# Designing a minibinder for eIF2 subunit 1

The target is eukaryotic translation initiation factor 2 subunit 1.

Target sequence: MTEVTRNKTDLGDCRFYEKKFPEVDDLIMVKVNRIEDMGAYVSILEYNDMEGMILMSELSKRRFRSVNKLIRVGRHEVVLVLRVDSQKGYIDLSKRRVSPKDIIKCEENFSKSKKVHQTVRHVAQKHKMTVEELNKKVIWPLYKKYGHALDALKEATMNPDAIFKEMDIAEDVKESLLTD

Starting binder sequence: DEEERLRRRFERTLSWLRWMFEKRKEFGPEFLEALRDVRRFRQRQVDRYRREGRFSRLIDEFESALRELEEEARR

In silico complex, binder last:
């Protein structure tokens, strides 16, 4: 995941959330791939390594300082989404508009979402399903209904029938989601 | 290959600058700063290509669009 952007271990990898693009004002986690004169190109980790750019003018609040002190290749950064142009595929991002409180909130949410994603990948491989299929049938509905799928899965360890109600998945898949 | 990559970079730069210009009530100071940064960072690359006689039409298109935005910013 972190190293191999488009070259996944299987062909079934998928974005974390149902929406295909991040939205303006979202806080998201990115990995810096390269730094160029207009900004830093990044992988948007929650959206299957979709490419975005942190604009040079959005790296710091004021005064000319070394870019190397602000951002480095390979580092994860919390960024704010400024613009989404889905037609051209431009995702423009800001680092300087992110508060310390925003960083903590985003890091916490990302850690939870990453755990769900890793579990889904494991279960999908174990049961010969695609990650997208499992996301569509279970994970994205859980995000929608309960806010965050990890919280729903934790509740399901105590109330599996209530949480998985009316979901069209095999019982062995449900059990794998709860134990993995 | 190289020309197409340069075209895409110029197009992305201009797309972003035009968007910030449209949003100048909210991003006015940021737009002006971005415009200055584009001039600083791109000028060396453009100057090199001009001295080498490469990509003249593409560079002229970029400079014209950039100059137009600079004129709009001074109003």
């Amino acid at each position: 995941m972190t190293e191999v952007t488009r070259n996944k271990t299987d062909l079934g990898d998928c974005r974390f959330y149902e929406k295909k693009f991040p939205e303006v004002d979202d806080l998201i986690m990115v990995k810096v791939n390269r730094i160029e004169d207009m900004g830093a190109y990044v992988s948007i980790l929650e959206y299957n390594d979709m490419e975005g750019m942190i604009l040079m003018s959005e790296l710091s609040k004021r005064r000319f300082r070394s870019v190397n002190k602000l951002i480095r290749v390979g580092r994860h950064e919390v960024v704010l989404v400024l613009r989404v142009d889905s037609q051209k595929g431009y995702i423009d991002l800001s680092k300087r508009r992110v508060s310390p409180k925003d960083i903590i909130k985003c890091e916490e949410n990302f850690s939870k979402s990453k755990k769900v994603h890793q579990t889904v990948r494991h279960v999908a491989q174990k049961h010969k399903m695609t990650v997208e299929e499992l996301n569509k049938k279970v994970i994205w509905p859980l995000y929608k209904k309960y806010g965050h799928a990890l919280d729903a899965l934790k509740e399901a360890t105590m109330n599996p029938d209530a949480i998985f109600k009316e979901m069209d998945i095999a019982e062995d898949v449900k059990e794998s989601l709860l134990t993995d | 290959d190289e020309e197409e990559r340069l075209r895409r970079r110029f197009e992305r730069t201009l797309s972003w600058l035009r968007w910030m210009f449209e949003k100048r009530k909210e991003f006015g100071p940021e737009f002006l700063e971005a415009l200055r940064d584009v001039r600083r960072f791109r000028q060396r690359q453009v100057d090199r290509y001009r001295r080498e006689g490469r990509f003249s039409r593409l560079i002229d298109e970029f400079e014209s669009a950039l100059r137009e935005l600079e004129e709009e910013a001074r109003r």

All structures and outcomes described here are computed predictions that have not been tested by experiment.

## 1. F41->N

The mutation F41->N, in the binder's second helix, is predicted to destabilize the complex. The phenylalanine rests against target D37 and M56, whereas the asparagine variant cannot be placed reliably on the target. A small polar amide probably cannot replace the ring's broad packing surface. F41 stays.

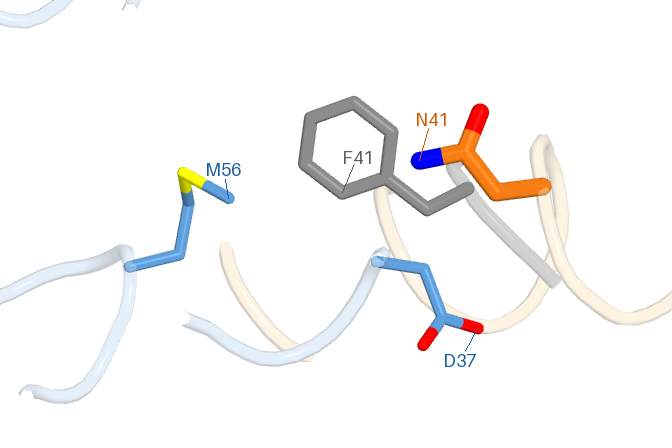
F41->N beside target D37 and M56, with the old side chain gray, the new one orange and target residues blue. Here and below, any dashes link polar atoms that lie close in one sampled model; the discussion ignores those that don't recur across predictions.

## 2. R9->K

With R9->K in the first helix, predicted binding is weaker. The arginine forms a salt bridge with target E36, while the lysine variant has no dependable binding arrangement. Both are positive, so arginine's reach or its hydrogen-bonding guanidinium group may matter beyond charge alone.

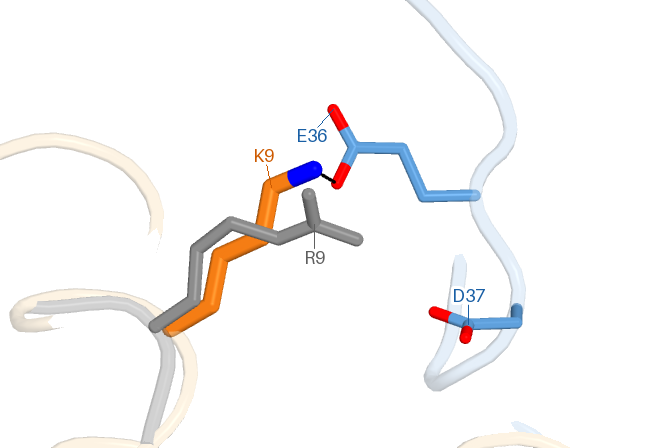
R9->K with target E36 and D37.

## 3. T13->I

The first-helix mutation T13->I leaves the ranking essentially unchanged. Both side chains lie against target M38, and making this contact more hydrophobic brings no evident benefit. The starting sequence remains the best design so far.

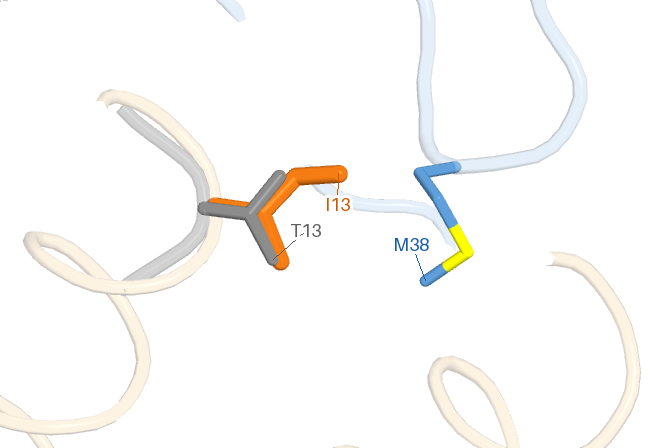
T13->I next to target M38.

## 4. W19->F

W19->F, also in the first helix, is predicted to boost binding. Either ring sits against target L82 and R83, and elsewhere binder E30 comes near the like-charged target E58. These contacts do not explain the gain, though the smaller ring may fit more easily. F19 is carried forward.

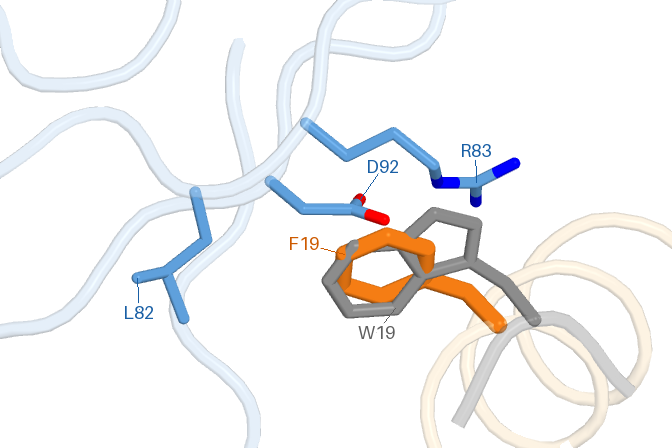
W19->F among target L82, R83 and D92.

## 5. R12->Y/E26->Y/D37->I

The combination R12->Y/E26->Y/D37->I, spanning the first two helices, ranks lower than the best design so far. Binder Y12 still meets target M53 and Y90, but trades the salt bridge to target D92 for a hydrogen bond and loses the bond to the target's I91 backbone.

Binder positions 26 and 37 give up salt bridges to target R97 and R63: Y26 only grazes the former, and I37 lies against target M56. Lost charge pairing is a plausible cause, but no single mutation can be blamed.

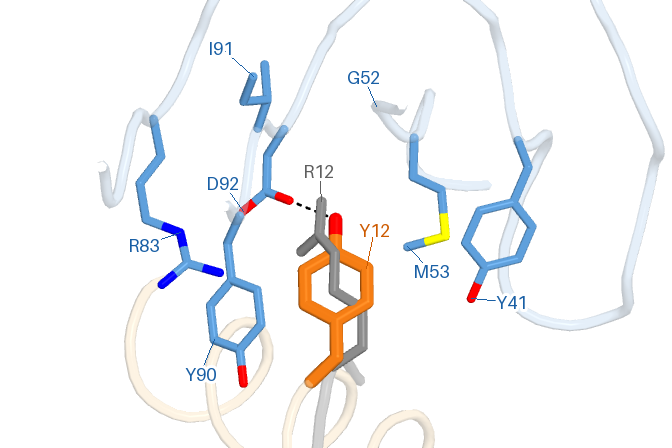
R12->Y with target residues including M53, Y90, I91 and D92.

## 6. W16->Y

W16->Y, in the first helix, ranks about level with the best design so far. The tyrosine keeps contact with target L55, L82 and D92, exchanges target E58 for M53, and hydrogen-bonds to the target's L93 backbone instead of D92. The differences appear to cancel, and W16 is retained.

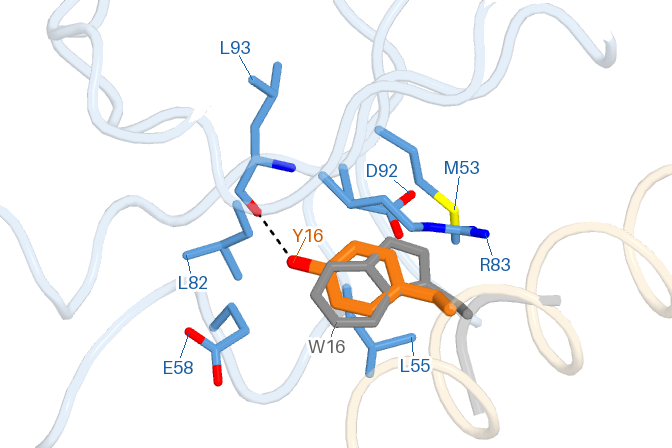
W16->Y amid target M53, L55, L82, D92 and L93.

## 7. S15->R

The mutation S15->R is predicted to destabilize the complex severely. This first-helix serine hydrogen-bonds to target R83 and nestles against target Y90; with arginine, no trustworthy complex emerges. A long, positive side chain would probably crowd the site and repel target R83.

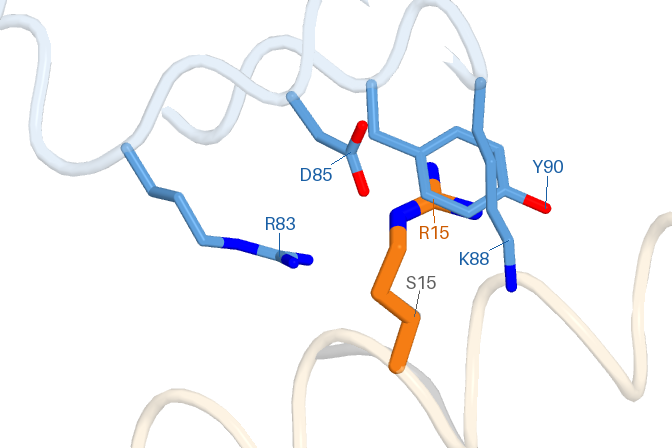
S15->R laid onto the earlier design's pose, with target R83, D85, K88 and Y90.

## 8. R9->D

Reversing a first-helix charge with R9->D is predicted to diminish binding. Aspartate touches target M38 and hydrogen-bonds to target Y41, but the salt bridge to target E36 disappears. Binder F19, E30 and F41 also lose packing contacts. Together with the lysine result, this suggests that both the charge and the shape of arginine count.

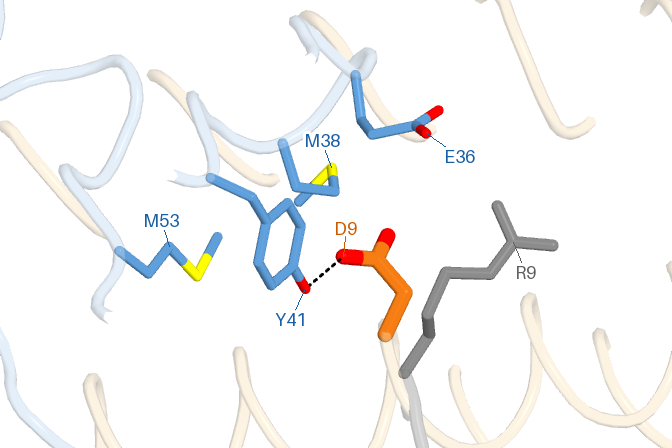
R9->D with target E36, M38, Y41 and M53.

## 9. A34->K/D37->Y/V38->I

The second-helix set A34->K/D37->Y/V38->I ranks far worse. Beforehand, binder A34 skims target L55 and S57, binder D37 pairs with target R63, and binder V38 contacts target M38. The variant's placement is too uncertain to assign contacts. Three larger side chains may overcrowd this face, though their effects cannot be separated.

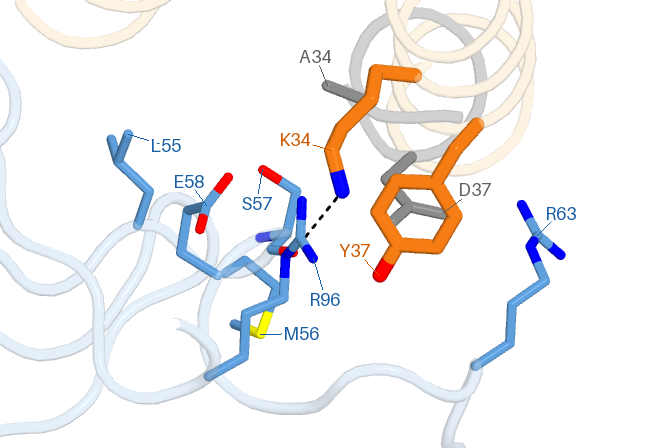
A34->K and D37->Y near target L55, M56, S57 and R63.

## 10. F27->Y/E30->L/D37->Q

Predicted binding is weaker with F27->Y/E30->L/D37->Q. In the best design so far, first-helix F27 leans on target L82 and R97, while second-helix E30 and D37 form salt bridges with target R96, R97 and R63. The variant has no well-defined position on the target. Removing two acids that face arginines may contribute, but no mutation is tested alone.

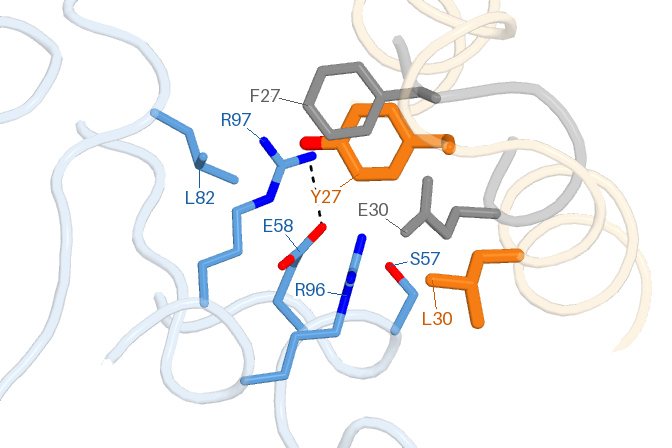
F27->Y and E30->L near target L82, R96 and R97.

## 11. W16->S

W16->S is predicted to stabilize the complex greatly. Serine gives up the tryptophan's packing against target L55, E58, L82 and D92, yet still hydrogen-bonds to that aspartate. Binder R12 now reaches target Y41 and binder T13 bonds to target D37, while binder F27 leaves target L82 and R97.

Since tyrosine and tryptophan rank alike here, the gain may come from shedding bulk, letting the first helix settle while keeping a polar contact. S16 joins F19 in the best design so far.

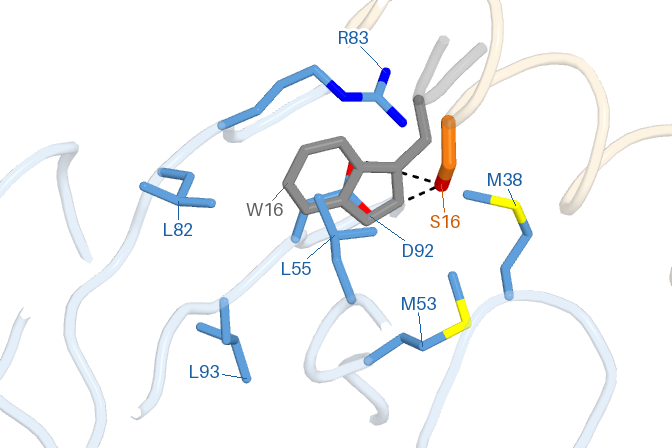
W16->S surrounded by target residues including L55, L82, R83 and D92.

## 12. R12->H/T13->I/E30->R

The triple mutation R12->H/T13->I/E30->R ranks higher. In the first helix, H12 fits against target M53, Y90 and I91 and hydrogen-bonds to target D92 in place of a salt bridge. Binder I13 loses threonine's bond to target D37 but spans target M38 and M53, a suitable setting for a hydrophobic side chain.

In the second helix, R30 pairs with target E58, despite lying near the positive target R96 and R97. Binder R8, E11 and S16 gain hydrogen bonds, while binder R9 parts from target E36. All three mutations are carried forward, with the credit unresolved: T13->I alone is neutral on the starting design.

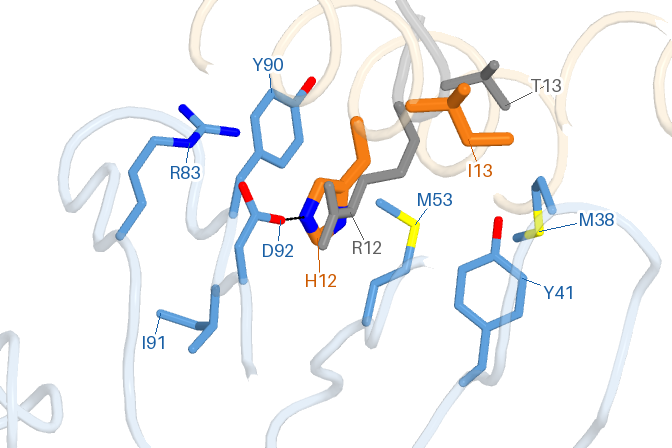
R12->H and T13->I with target M38, M53, Y90, I91 and D92.

## 13. E11->D

E11->D, in the first helix, makes no appreciable difference to predicted binding. The shorter acid keeps its hydrogen bond to target Y90, adds packing against that ring and forms a salt bridge with target K88. The added contacts bring no net advantage, so E11 stays.

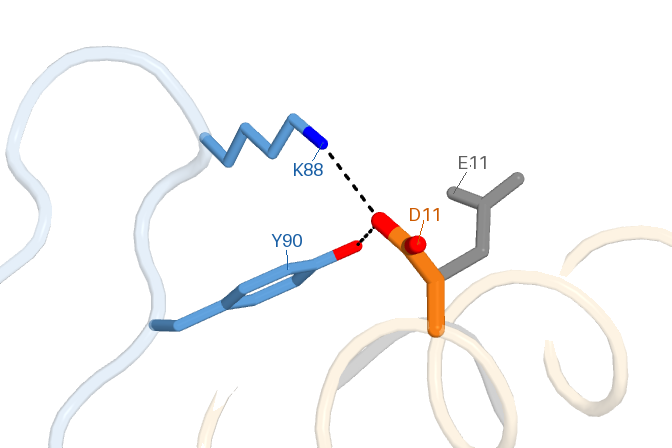
E11->D beside target K88 and Y90.

## 14. S15->P

With S15->P, predicted binding is much weaker. Proline loses the hydrogen bond to target R83 and the contact with target Y90. Lacking a backbone NH, it may also distort the first helix. The two replacements tried here both point to a preference for a small hydrogen-bonding side chain.

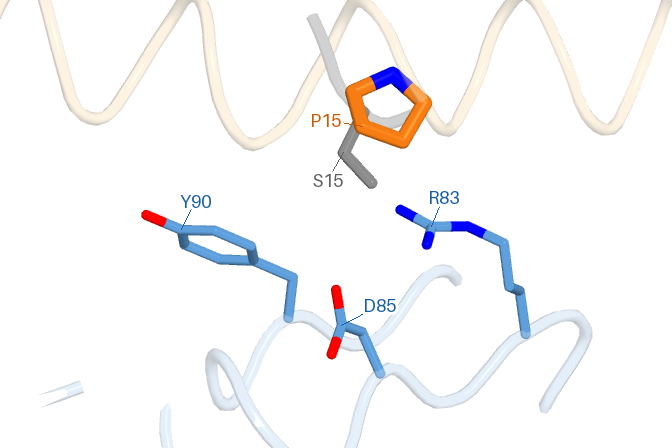
S15->P with target R83, D85 and Y90.

## 15. H12->R/V38->L/R57->E

H12->R/V38->L/R57->E, one mutation in each helix, ranks worse. Binder R12 regains its salt bridge to target D92 and its bond to the target's I91 backbone, but sits near the like-charged target R83. Binder position 38 moves from target M38 to target D37, and binder position 57 makes no lasting contact either way. The binder shifts, and its R8 and R9 lose their hold on target K88 and Y41. Which mutation is responsible remains unclear.

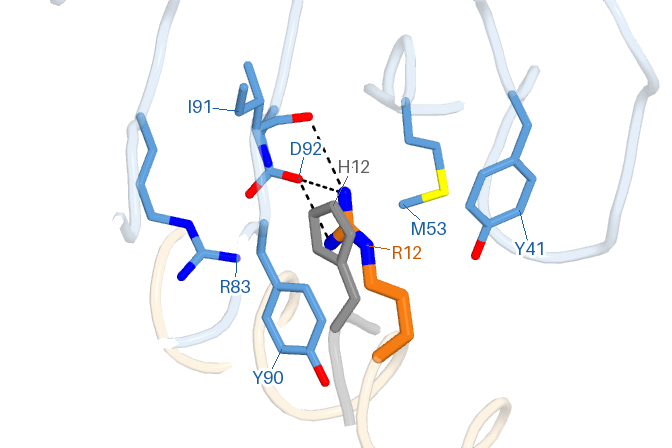
H12->R among target M53, R83, Y90, I91 and D92.

## 16. M20->Q

The first-helix mutation M20->Q ranks about the same as the best design so far. Both side chains merely brush target L55 and S57, which may explain the tolerance. Binder R30 exchanges its salt bridge to target E58 for hydrogen bonds to the target backbone at S57 and S60. M20 is retained.

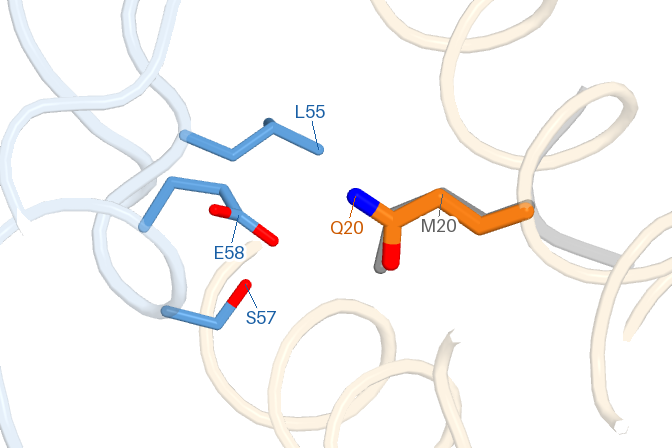
M20->Q near target L55, S57 and E58.

## The final design

The overall best comes from trial 12. It carries R12->H/T13->I/W16->S/W19->F/E30->R, ranks far above the start and has a confidently predicted interface.

Final binder sequence: DEEERLRRRFEHILSSLRFMFEKRKEFGPRFLEALRDVRRFRQRQVDRYRREGRFSRLIDEFESALRELEEEARR

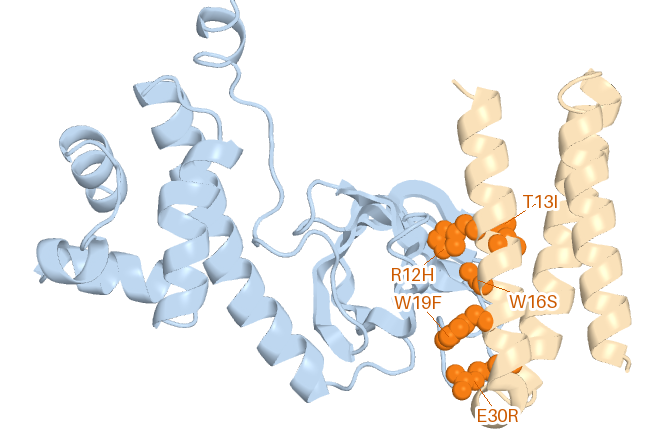
The final complex, with the target pale blue, the binder pale orange and side chains that differ from the start as orange spheres.

## What this target wants from a binder

The predictions favor a first helix that presents small polar side chains to the target's strands, with binder S15 and S16 bonding to target R83, and S16 also to target D92. Around them, binder H12 meets target M53, Y90 and D92, hydrophobic I13 covers target M38 and M53, and phenylalanine is preferred to tryptophan at binder position 19. Binder R8 and E11 add hydrogen bonds around target K88 to Y90. Arginine is favored at binder position 9, where it ends up paired with target E51.

On the second helix, the favored design places nonpolar V38 and aromatic F41 against target M38, while binder R30 and R44 form salt bridges with target E58 and D37.

The predictions argue against arginine or proline at binder position 15, a large aromatic ring at 16, lysine or aspartate at 9, asparagine at 41, and enlarging 34, 37 and 38 together.